User: Which surface of the target does this nanobody cover? The target is a molybdopterin-dependent oxidoreductase from Rubinisphaera, possibly just one domain of it.

Target: MALTITTSDGQSALFDHAALCAFPADCQIEDVSRLFPRRKGRGLRLACLIDSLLSADETIEEVTLKSSSDDFEKRIAYELIADQAVLVYELHGQPLPESAGGPFRLLVPGTTVCGSAELDHCVNVKFLDRIELRLASQTS

Starting nanobody: EVQLQASGGGLVQAGGSLRLSCAASRSGLDIFISGWYRQAPGKQRELVASIFRNGFELYPDSVKGRFAISRDNAENTVYLQMNSLKPEDTAVYYCNTQDKSGKQFWGQGTQVTVSS

In silico complex, binder last:
Amino acid sequence: MALTITTSDGQSALFDHAALCAFPADCQIEDVSRLFPRRKGRGLRLACLIDSLLSADETIEEVTLKSSSDDFEKRIAYELIADQAVLVYELHGQPLPESAGGPFRLLVPGTTVCGSAELDHCVNVKFLDRIELRLASQTS
Amino acid sequence: EVQLQASGGGLVQAGGSLRLSCAASRSGLDIFISGWYRQAPGKQRELVASIFRNGFELYPDSVKGRFAISRDNAENTVYLQMNSLKPEDTAVYYCNTQDKSGKQFWGQGTQVTVSS
Repeated sequence: MALTITTSDGQSALFDHAALCAFPADCQIEDVSRLFPRRKGRGLRLACLIDSLLSADETIEEVTLKSSSDDFEKRIAYELIADQAVLVYELHGQPLPESAGGPFRLLVPGTTVCGSAELDHCVNVKFLDRIELRLASQTS
Repeated sequence: EVQLQASGGGLVQAGGSLRLSCAASRSGLDIFISGWYRQAPGKQRELVASIFRNGFELYPDSVKGRFAISRDNAENTVYLQMNSLKPEDTAVYYCNTQDKSGKQFWGQGTQVTVSS
């Protein structure tokens, strides 16, 4: 089971549980309940994951968060979630179970009811299996 | 059709070093991520090192500071330098690559055995 991340210039990467575990400690949130009191598990800061795929002069304009099993997607400007989004991928040392929204689940704090705003609870995608990144056309 | 050939395994005493190599069978493979995994009998496969096209490196805590991944783009080869080896590092080591479309290729394993 792997999370697929694609970029608008045609690149694609797969991340499994083992790869997510290997990210540096300062990218990991060992217990997401510290930020999301009703959630459990180990998470990875989304920005760390995305930065591992980018060249120094690339920036992300927009992300599309997808769950194939739910036939669901949410499109949002990356800057609205970049600093706070956490990918939950593990519970009790194992891949996040389906009962907890696994194998991957995105959490963003402080969102309003889904459907009410650009940044709303719809970004908290359960059963997340694909993230599509639209690259900005800028040079640095 | 793309084949990865892993080599460099063997028997070594605890505290010793080994260098594994992983060579792609043909040029022109547009490699995005390369890595090394290991699997001991009865255990799950685990990642021990990755290197990304942009130079970003990943290591789990169990090998951090002891293992170093590197690549030679001219020779389409990825290396794993393993230092300060311990008996718990004993496993079959597999190299893996992803091209930029996300397609994965796996090498056949090379046995590393660390005696106490």

Advisor: It covers a strand, a short helix with its adjoining loop, and the end of another helix. Numbering each chain sequentially, without an antibody scheme, CDR1 and CDR3 meet the target strand around Ser12 and Leu14. CDR2 lies over target Phe15, Phe23, Ser52 and Leu53, and framework Leu47 rests on target Ala18 and Ala19. Every structure and outcome here is computed, with no measured affinity behind it.

User: In the first trial the starting nanobody is the parent, the design to beat. How would predicted binding shift with Phe52Leu + Phe56Leu + Leu58Asn? In CDR2, Phe52 contacts target Phe15, Ser52 and Leu53; Phe56 contacts target Phe23, Pro24 and Ser52; and Leu58 contacts target Ala22 and Phe23.

Advisor: It would likely weaken greatly, and no reliable pose emerges. Removing two rings and adding a polar amide probably strips too much hydrophobic cover, though this trial cannot separate the mutations.

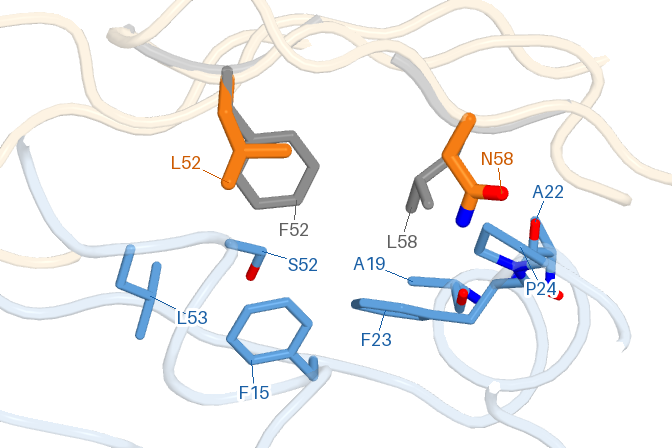
Leu58Asn and Phe52Leu near target Phe15, Phe23 and Leu53, with the variant overlaid on the parent's pose, old side chains gray, new ones orange and target residues blue. Each close-up shows one of several predicted models, with close polar atoms joined by dashes; some don't hold up in repeat predictions, and the text doesn't count them.

User: Gln104, in CDR3, only grazes target Leu14. Is the Gln104Tyr variant predicted to bind less well than the parent?

Advisor: Yes, far less well by prediction, with no dependable pose. The ring may crowd the loop, but so light an original contact does not explain the loss.

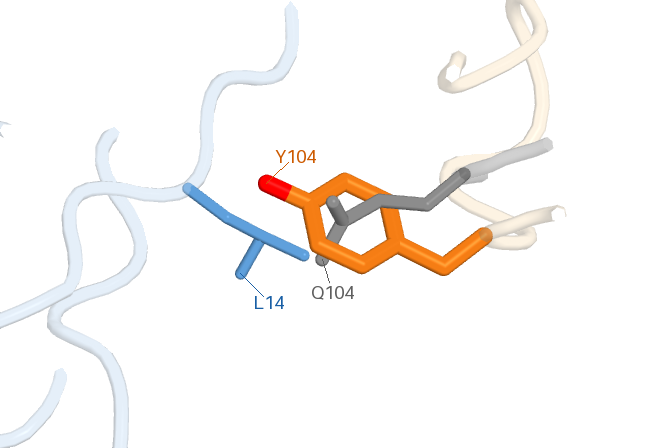
Gln104Tyr beside target Leu14.

User: Gly102, also in CDR3, makes a backbone-to-backbone hydrogen bond with target Ser12. Say whether Gly102Ala raises computed binding.

Advisor: It does in the model, and this variant becomes the parent. Ala102 packs against target Ser12, Ala13 and Leu14, although the backbone bond is not seen in this pose. Its methyl probably fills a small space beside the strand and may steady the loop.

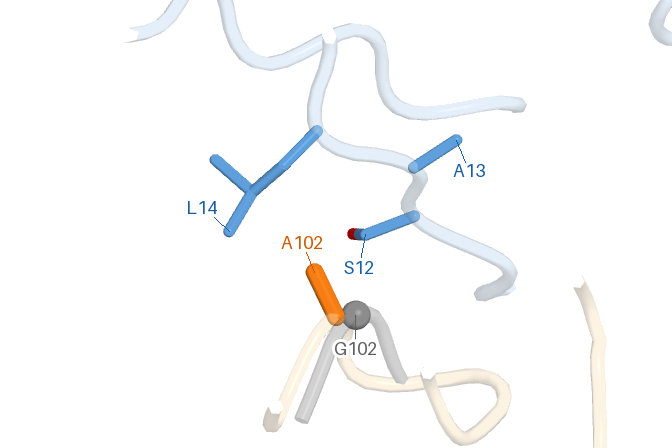
Gly102Ala with target Ser12, Ala13 and Leu14.

User: Leu58 now rests on target Phe23. What would Leu58Trp do to predicted binding?

Advisor: It would likely weaken it sharply. Trp58 touches target Ala22 and hydrogen-bonds to the backbone of target Cys21, but the pose shifts. Binder Phe52 trades target Phe15 for Phe23, and binder Leu47 leaves target Ala18 and Ala19. Despite new hydrogen bonds from binder Arg53, the bulky indole seems to push the nanobody into a poorer fit.

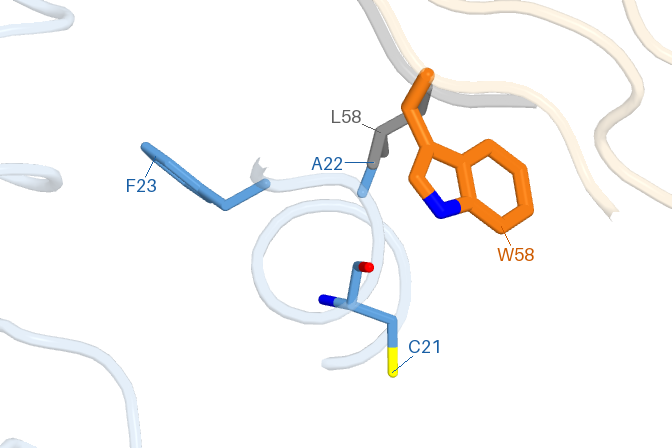
Leu58Trp near target Cys21, Ala22 and Phe23, with the parent overlaid on the new pose.

User: Would Asn54Tyr + Phe56Leu + Leu58Phe be expected to bind less well than the parent? Asn54, in CDR2, hydrogen-bonds to the backbone of target Ser52 and Leu54. Phe56 contacts target Phe23 and Ser52, and Leu58 contacts target Phe23.

Advisor: Yes, predicted binding is much poorer, and the model finds no convincing placement. Losing the amide while moving bulk around may spoil the fit of CDR2, but no single mutation can be blamed.

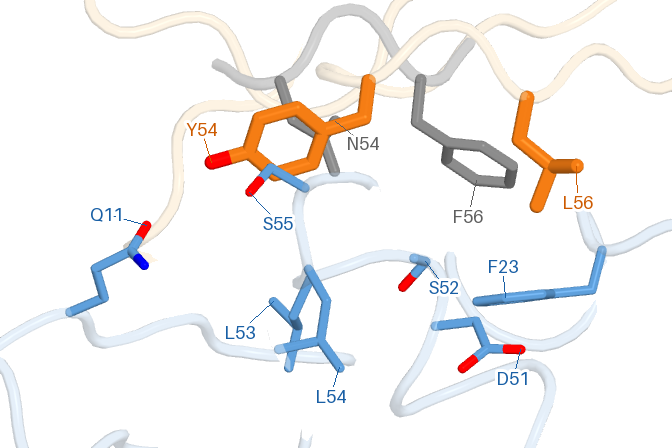
Asn54Tyr and Phe56Leu near target Phe23, Ser52 and Leu54.

User: Say whether Phe56Trp, changing just that ring on target Phe23 and Ser52, raises modelled binding.

Advisor: It doesn't; it lowers predicted binding greatly. Trp56 lies against target Asp51 and Ser52 and no longer against Phe23. The larger ring apparently cannot sit where the phenyl does, so an aromatic contact is lost.

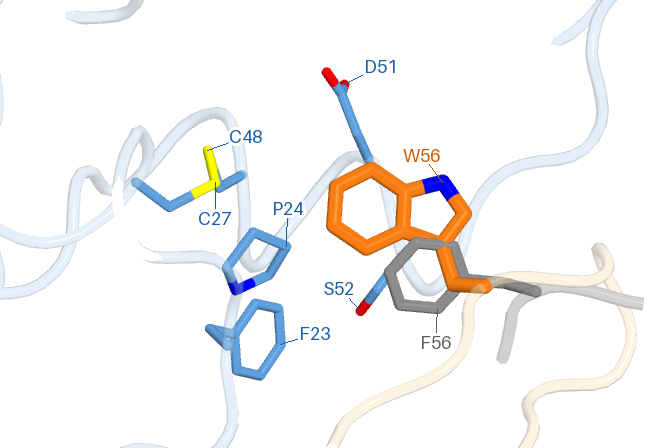
Phe56Trp among target Phe23, Asp51 and Ser52.

User: How would computed binding shift with Asn54Phe, at the residue that hydrogen-bonds to the backbone of target Ser52 and Leu54?

Advisor: It would probably not shift, and the parent stays. Phe54 gives up those bonds and packs on target Leu53, Leu54 and Ser55. The added packing may roughly repay the lost polar contacts.

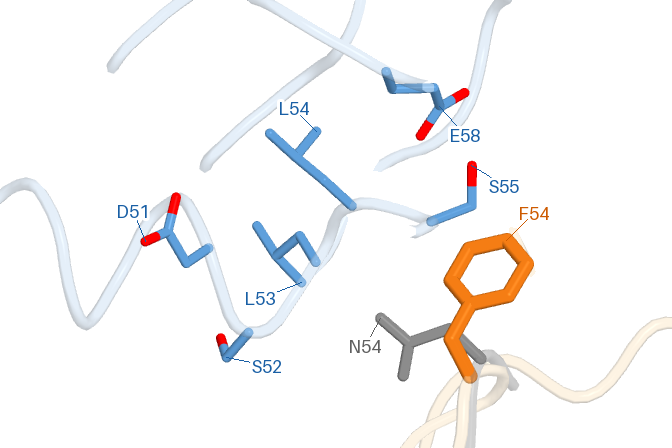
Asn54Phe beside target Ser52, Leu53, Leu54 and Ser55.

User: Is Phe52Leu + Leu58Asn + Asp99Ile predicted to bind less well than the parent? Phe52 sits on target Phe15, Ser52 and Leu53, Leu58 sits on target Phe23, and Asp99 in CDR3 just brushes target Ser12.

Advisor: Yes, it is expected to bind far less well, with no trustworthy pose. It shares Phe52Leu and Leu58Asn with the first trial, which casts suspicion on that pair, though Asp99Ile may also contribute.

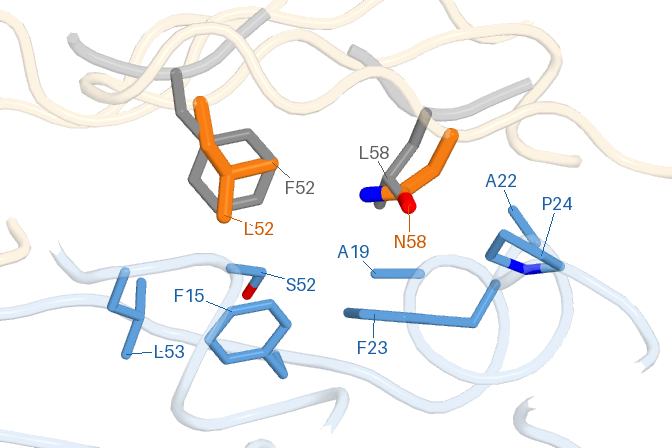
Leu58Asn and Phe52Leu near target Phe15, Phe23 and Leu53.

User: Ala102 fits against target Ser12, Ala13 and Leu14. Say whether Ala102Ser raises predicted binding.

Advisor: It doesn't; computed binding falls. Ser102 hydrogen-bonds to target Ser12 through both backbone and side chain and still touches Leu14, but loses the contact with Ala13. This spot seems to value a nonpolar methyl above extra hydrogen bonds.

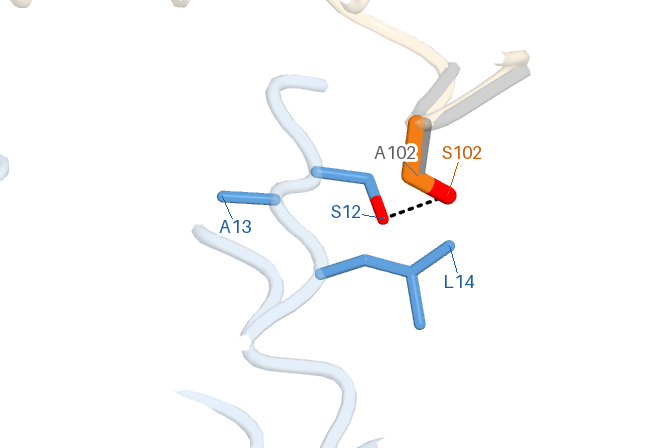
Ala102Ser with target Ser12, Ala13 and Leu14.

User: How would modelled binding change with Phe52Leu + Phe56Leu + Ala102Gly? Phe52 covers target Phe15, Ser52 and Leu53, Phe56 covers target Phe23 and Ser52, and Ala102 meets the target strand from Ser12 to Leu14.

Advisor: It would likely weaken. Leu52 contacts target Phe23 and Ser52, Leu56 contacts target Phe23 and Pro24, and Gly102 hardly reaches target Ser12. Binder Arg53 gains contacts, including a salt bridge to target Glu58, while binder Phe32 and Asn54 lose some. Undoing the helpful alanine could account for part of the drop. This variant keeps a pose and differs from the first trial's only by having Leu58, which suggests that asparagine is harmful there.

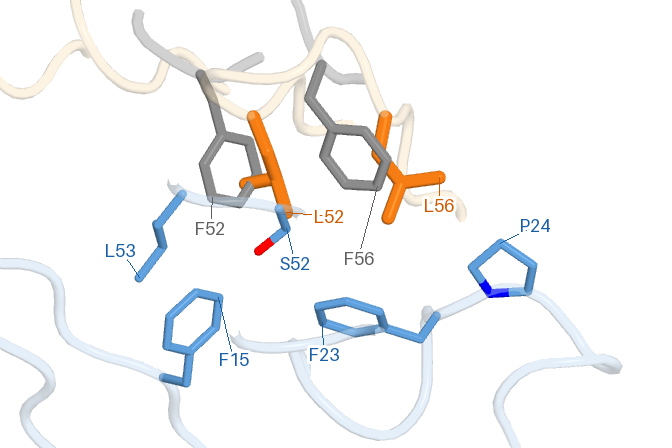
Phe52Leu and Phe56Leu near target Phe15, Phe23, Ser52 and Leu53.

User: Phe32, in CDR1, packs on target Gln11, Ser12, Ala13 and Leu53. Would the Phe32Ile variant be expected to bind less well than the parent?

Advisor: No, it is predicted to bind better, and it becomes the parent, carrying Ala102 along. Ile32 only skims target Gln11, Ser12 and Ala13, so the contacts do not explain the gain. A smaller side chain may let neighboring loops settle more comfortably.

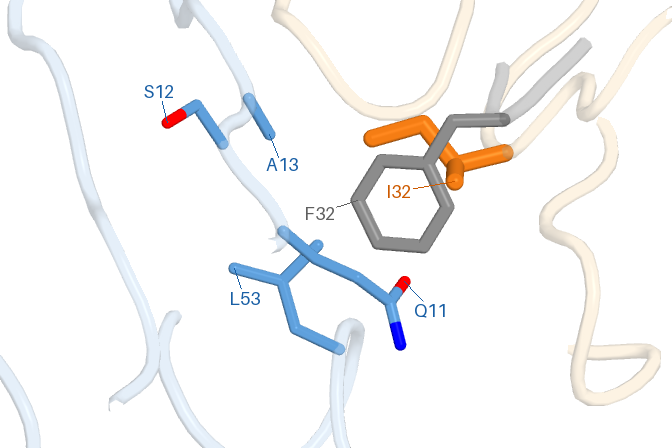
Phe32Ile near target Gln11, Ser12, Ala13 and Leu53.

User: Ser101, in CDR3, makes only glancing contact with target Ser12. Say whether Ser101Asp raises computed binding.

Advisor: It doesn't; predicted binding is flat, so Ser101 stays. Asp101 lightly touches target Gly10 and Ser12. The position is probably exposed enough to take a charge without benefit or cost.

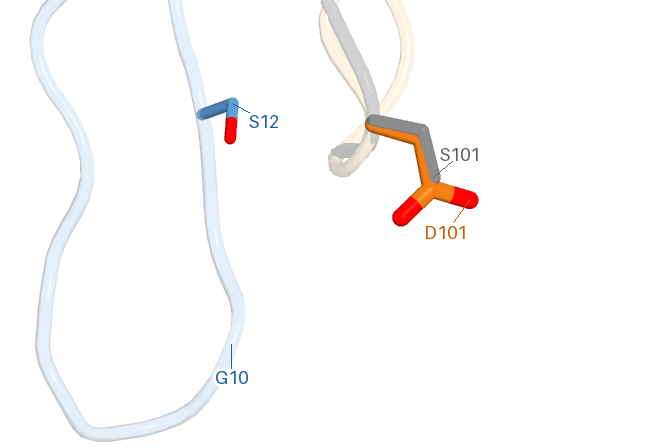
Ser101Asp near target Gly10 and Ser12.

User: In this parent, Ala102 packs on target Ser12, Ala13 and Leu14 and also has a backbone hydrogen bond with Ser12. How would predicted binding shift with Ala102Thr?

Advisor: It would likely weaken a great deal. Thr102 touches the same residues but loses the backbone bond, and binder Gln104 comes away from target Leu14. The branched side chain probably wedges CDR3 off the strand.

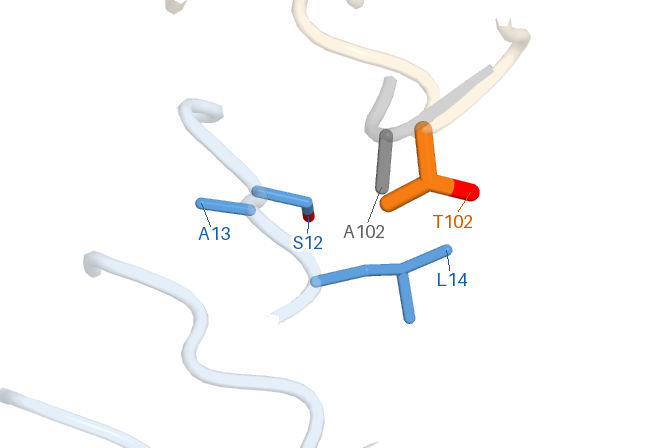
Ala102Thr with target Ser12, Ala13 and Leu14.

User: Is Ala102Tyr, replacing the same alanine against that strand, predicted to bind less well than the parent?

Advisor: Yes, far less well in the prediction, which gives no credible pose. Together with the glycine, serine and threonine results, this suggests a space suited to a methyl and little more.

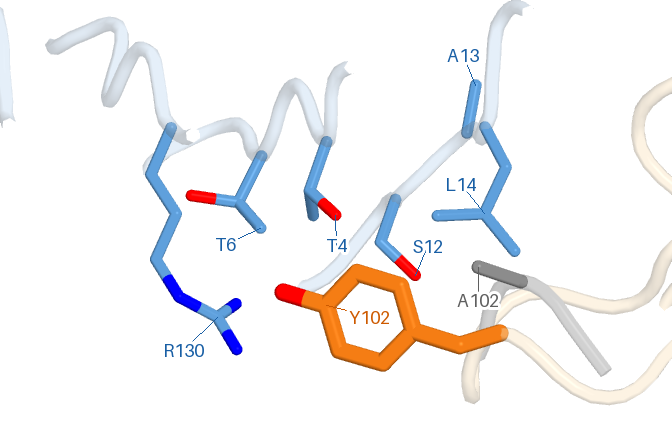
Ala102Tyr near target Thr4, Thr6, Ser12, Leu14 and Arg130.

User: Asp99 scarcely touches target Ser12. Say whether Asp99Gly raises predicted binding.

Advisor: It doesn't; modelled binding drops steeply. Gly99 still grazes target Ser12, but binder Ala102 loses its backbone bond to that residue, and binder Arg53 loses its hydrogen bond to target Gln11. Asp99 may help hold CDR3 in a shape that flexible glycine cannot maintain.

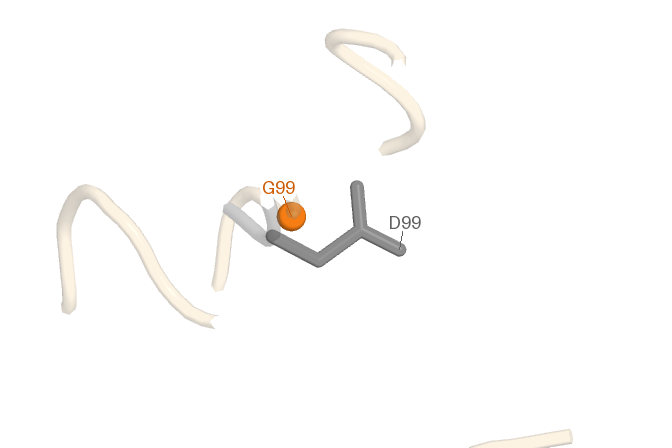
Asp99Gly, with no target residue close enough to be drawn.

User: How would computed binding shift with Arg53Lys + Phe56Tyr + Leu58Ile, all in CDR2? Arg53 hydrogen-bonds to target Gln11, Phe56 lies on target Phe23 and Ser52, and Leu58 lies on target Ala22 and Phe23.

Advisor: It would probably strengthen, making this the new parent. Lys53 only brushes target Gln11, while Tyr56 and Ile58 keep their predecessors' partners. These conservative mutations may refine the fit, but the contacts show no clear cause, and none can be credited alone.

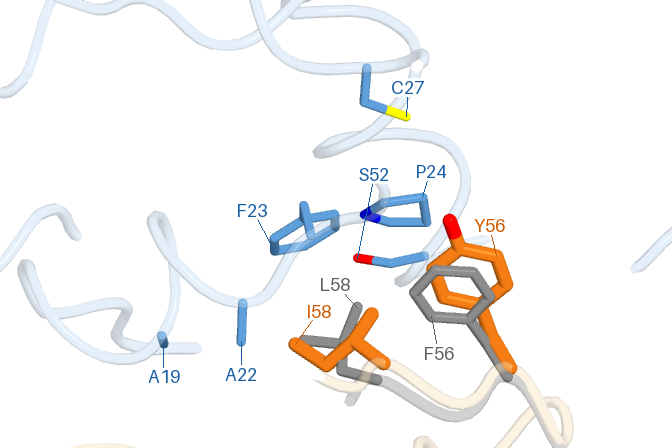
Leu58Ile and Phe56Tyr near target Ala22, Phe23 and Ser52.

User: Which design is best overall?

Advisor: That last one, which carries Phe32Ile + Arg53Lys + Phe56Tyr + Leu58Ile + Gly102Ala. It has a confidently modelled interface and is predicted to bind far better than the starting nanobody.

Final nanobody: EVQLQASGGGLVQAGGSLRLSCAASRSGLDIIISGWYRQAPGKQRELVASIFKNGYEIYPDSVKGRFAISRDNAENTVYLQMNSLKPEDTAVYYCNTQDKSAKQFWGQGTQVTVSS

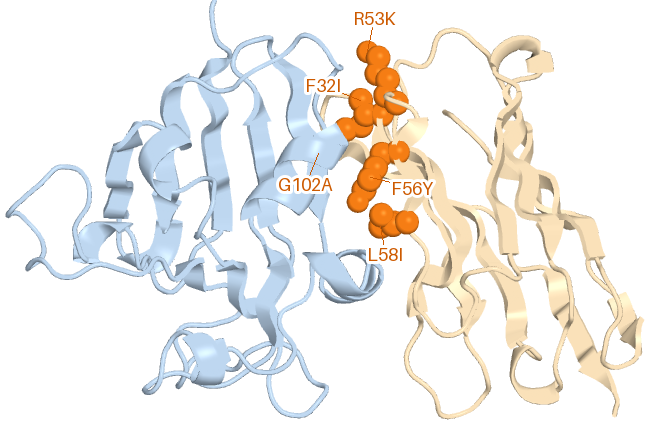
The whole final complex, with the target pale blue, the binder pale orange and side chains that differ from the start shown as orange spheres.

User: What does this target want from a binder?

Advisor: The predictions favor closely sized hydrophobic side chains over the target's Phe15, Ala22, Phe23 and Leu53. On the binder, that means Phe52, a single aromatic ring at 56 and a branched aliphatic residue at 58, with Leu47 resting on the short target helix. Binder Asn54 hydrogen-bonds to the nearby target backbone, though phenylalanine does about as well.

Along the target strand, the predictions favor alanine at binder position 102 and isoleucine over phenylalanine at 32. In the final model, binder Gln98 and Lys100 hydrogen-bond to the backbone of target Leu14 and Ser12 respectively, although neither is varied in these trials. Binder position 101 tolerates serine or aspartate.

The predictions argue against tryptophan at binder positions 56 or 58, asparagine at 58, and the tested departures from alanine at 102. They also disfavor Asp99Gly and Gln104Tyr, so a residue that hardly touches the target is not necessarily free to change.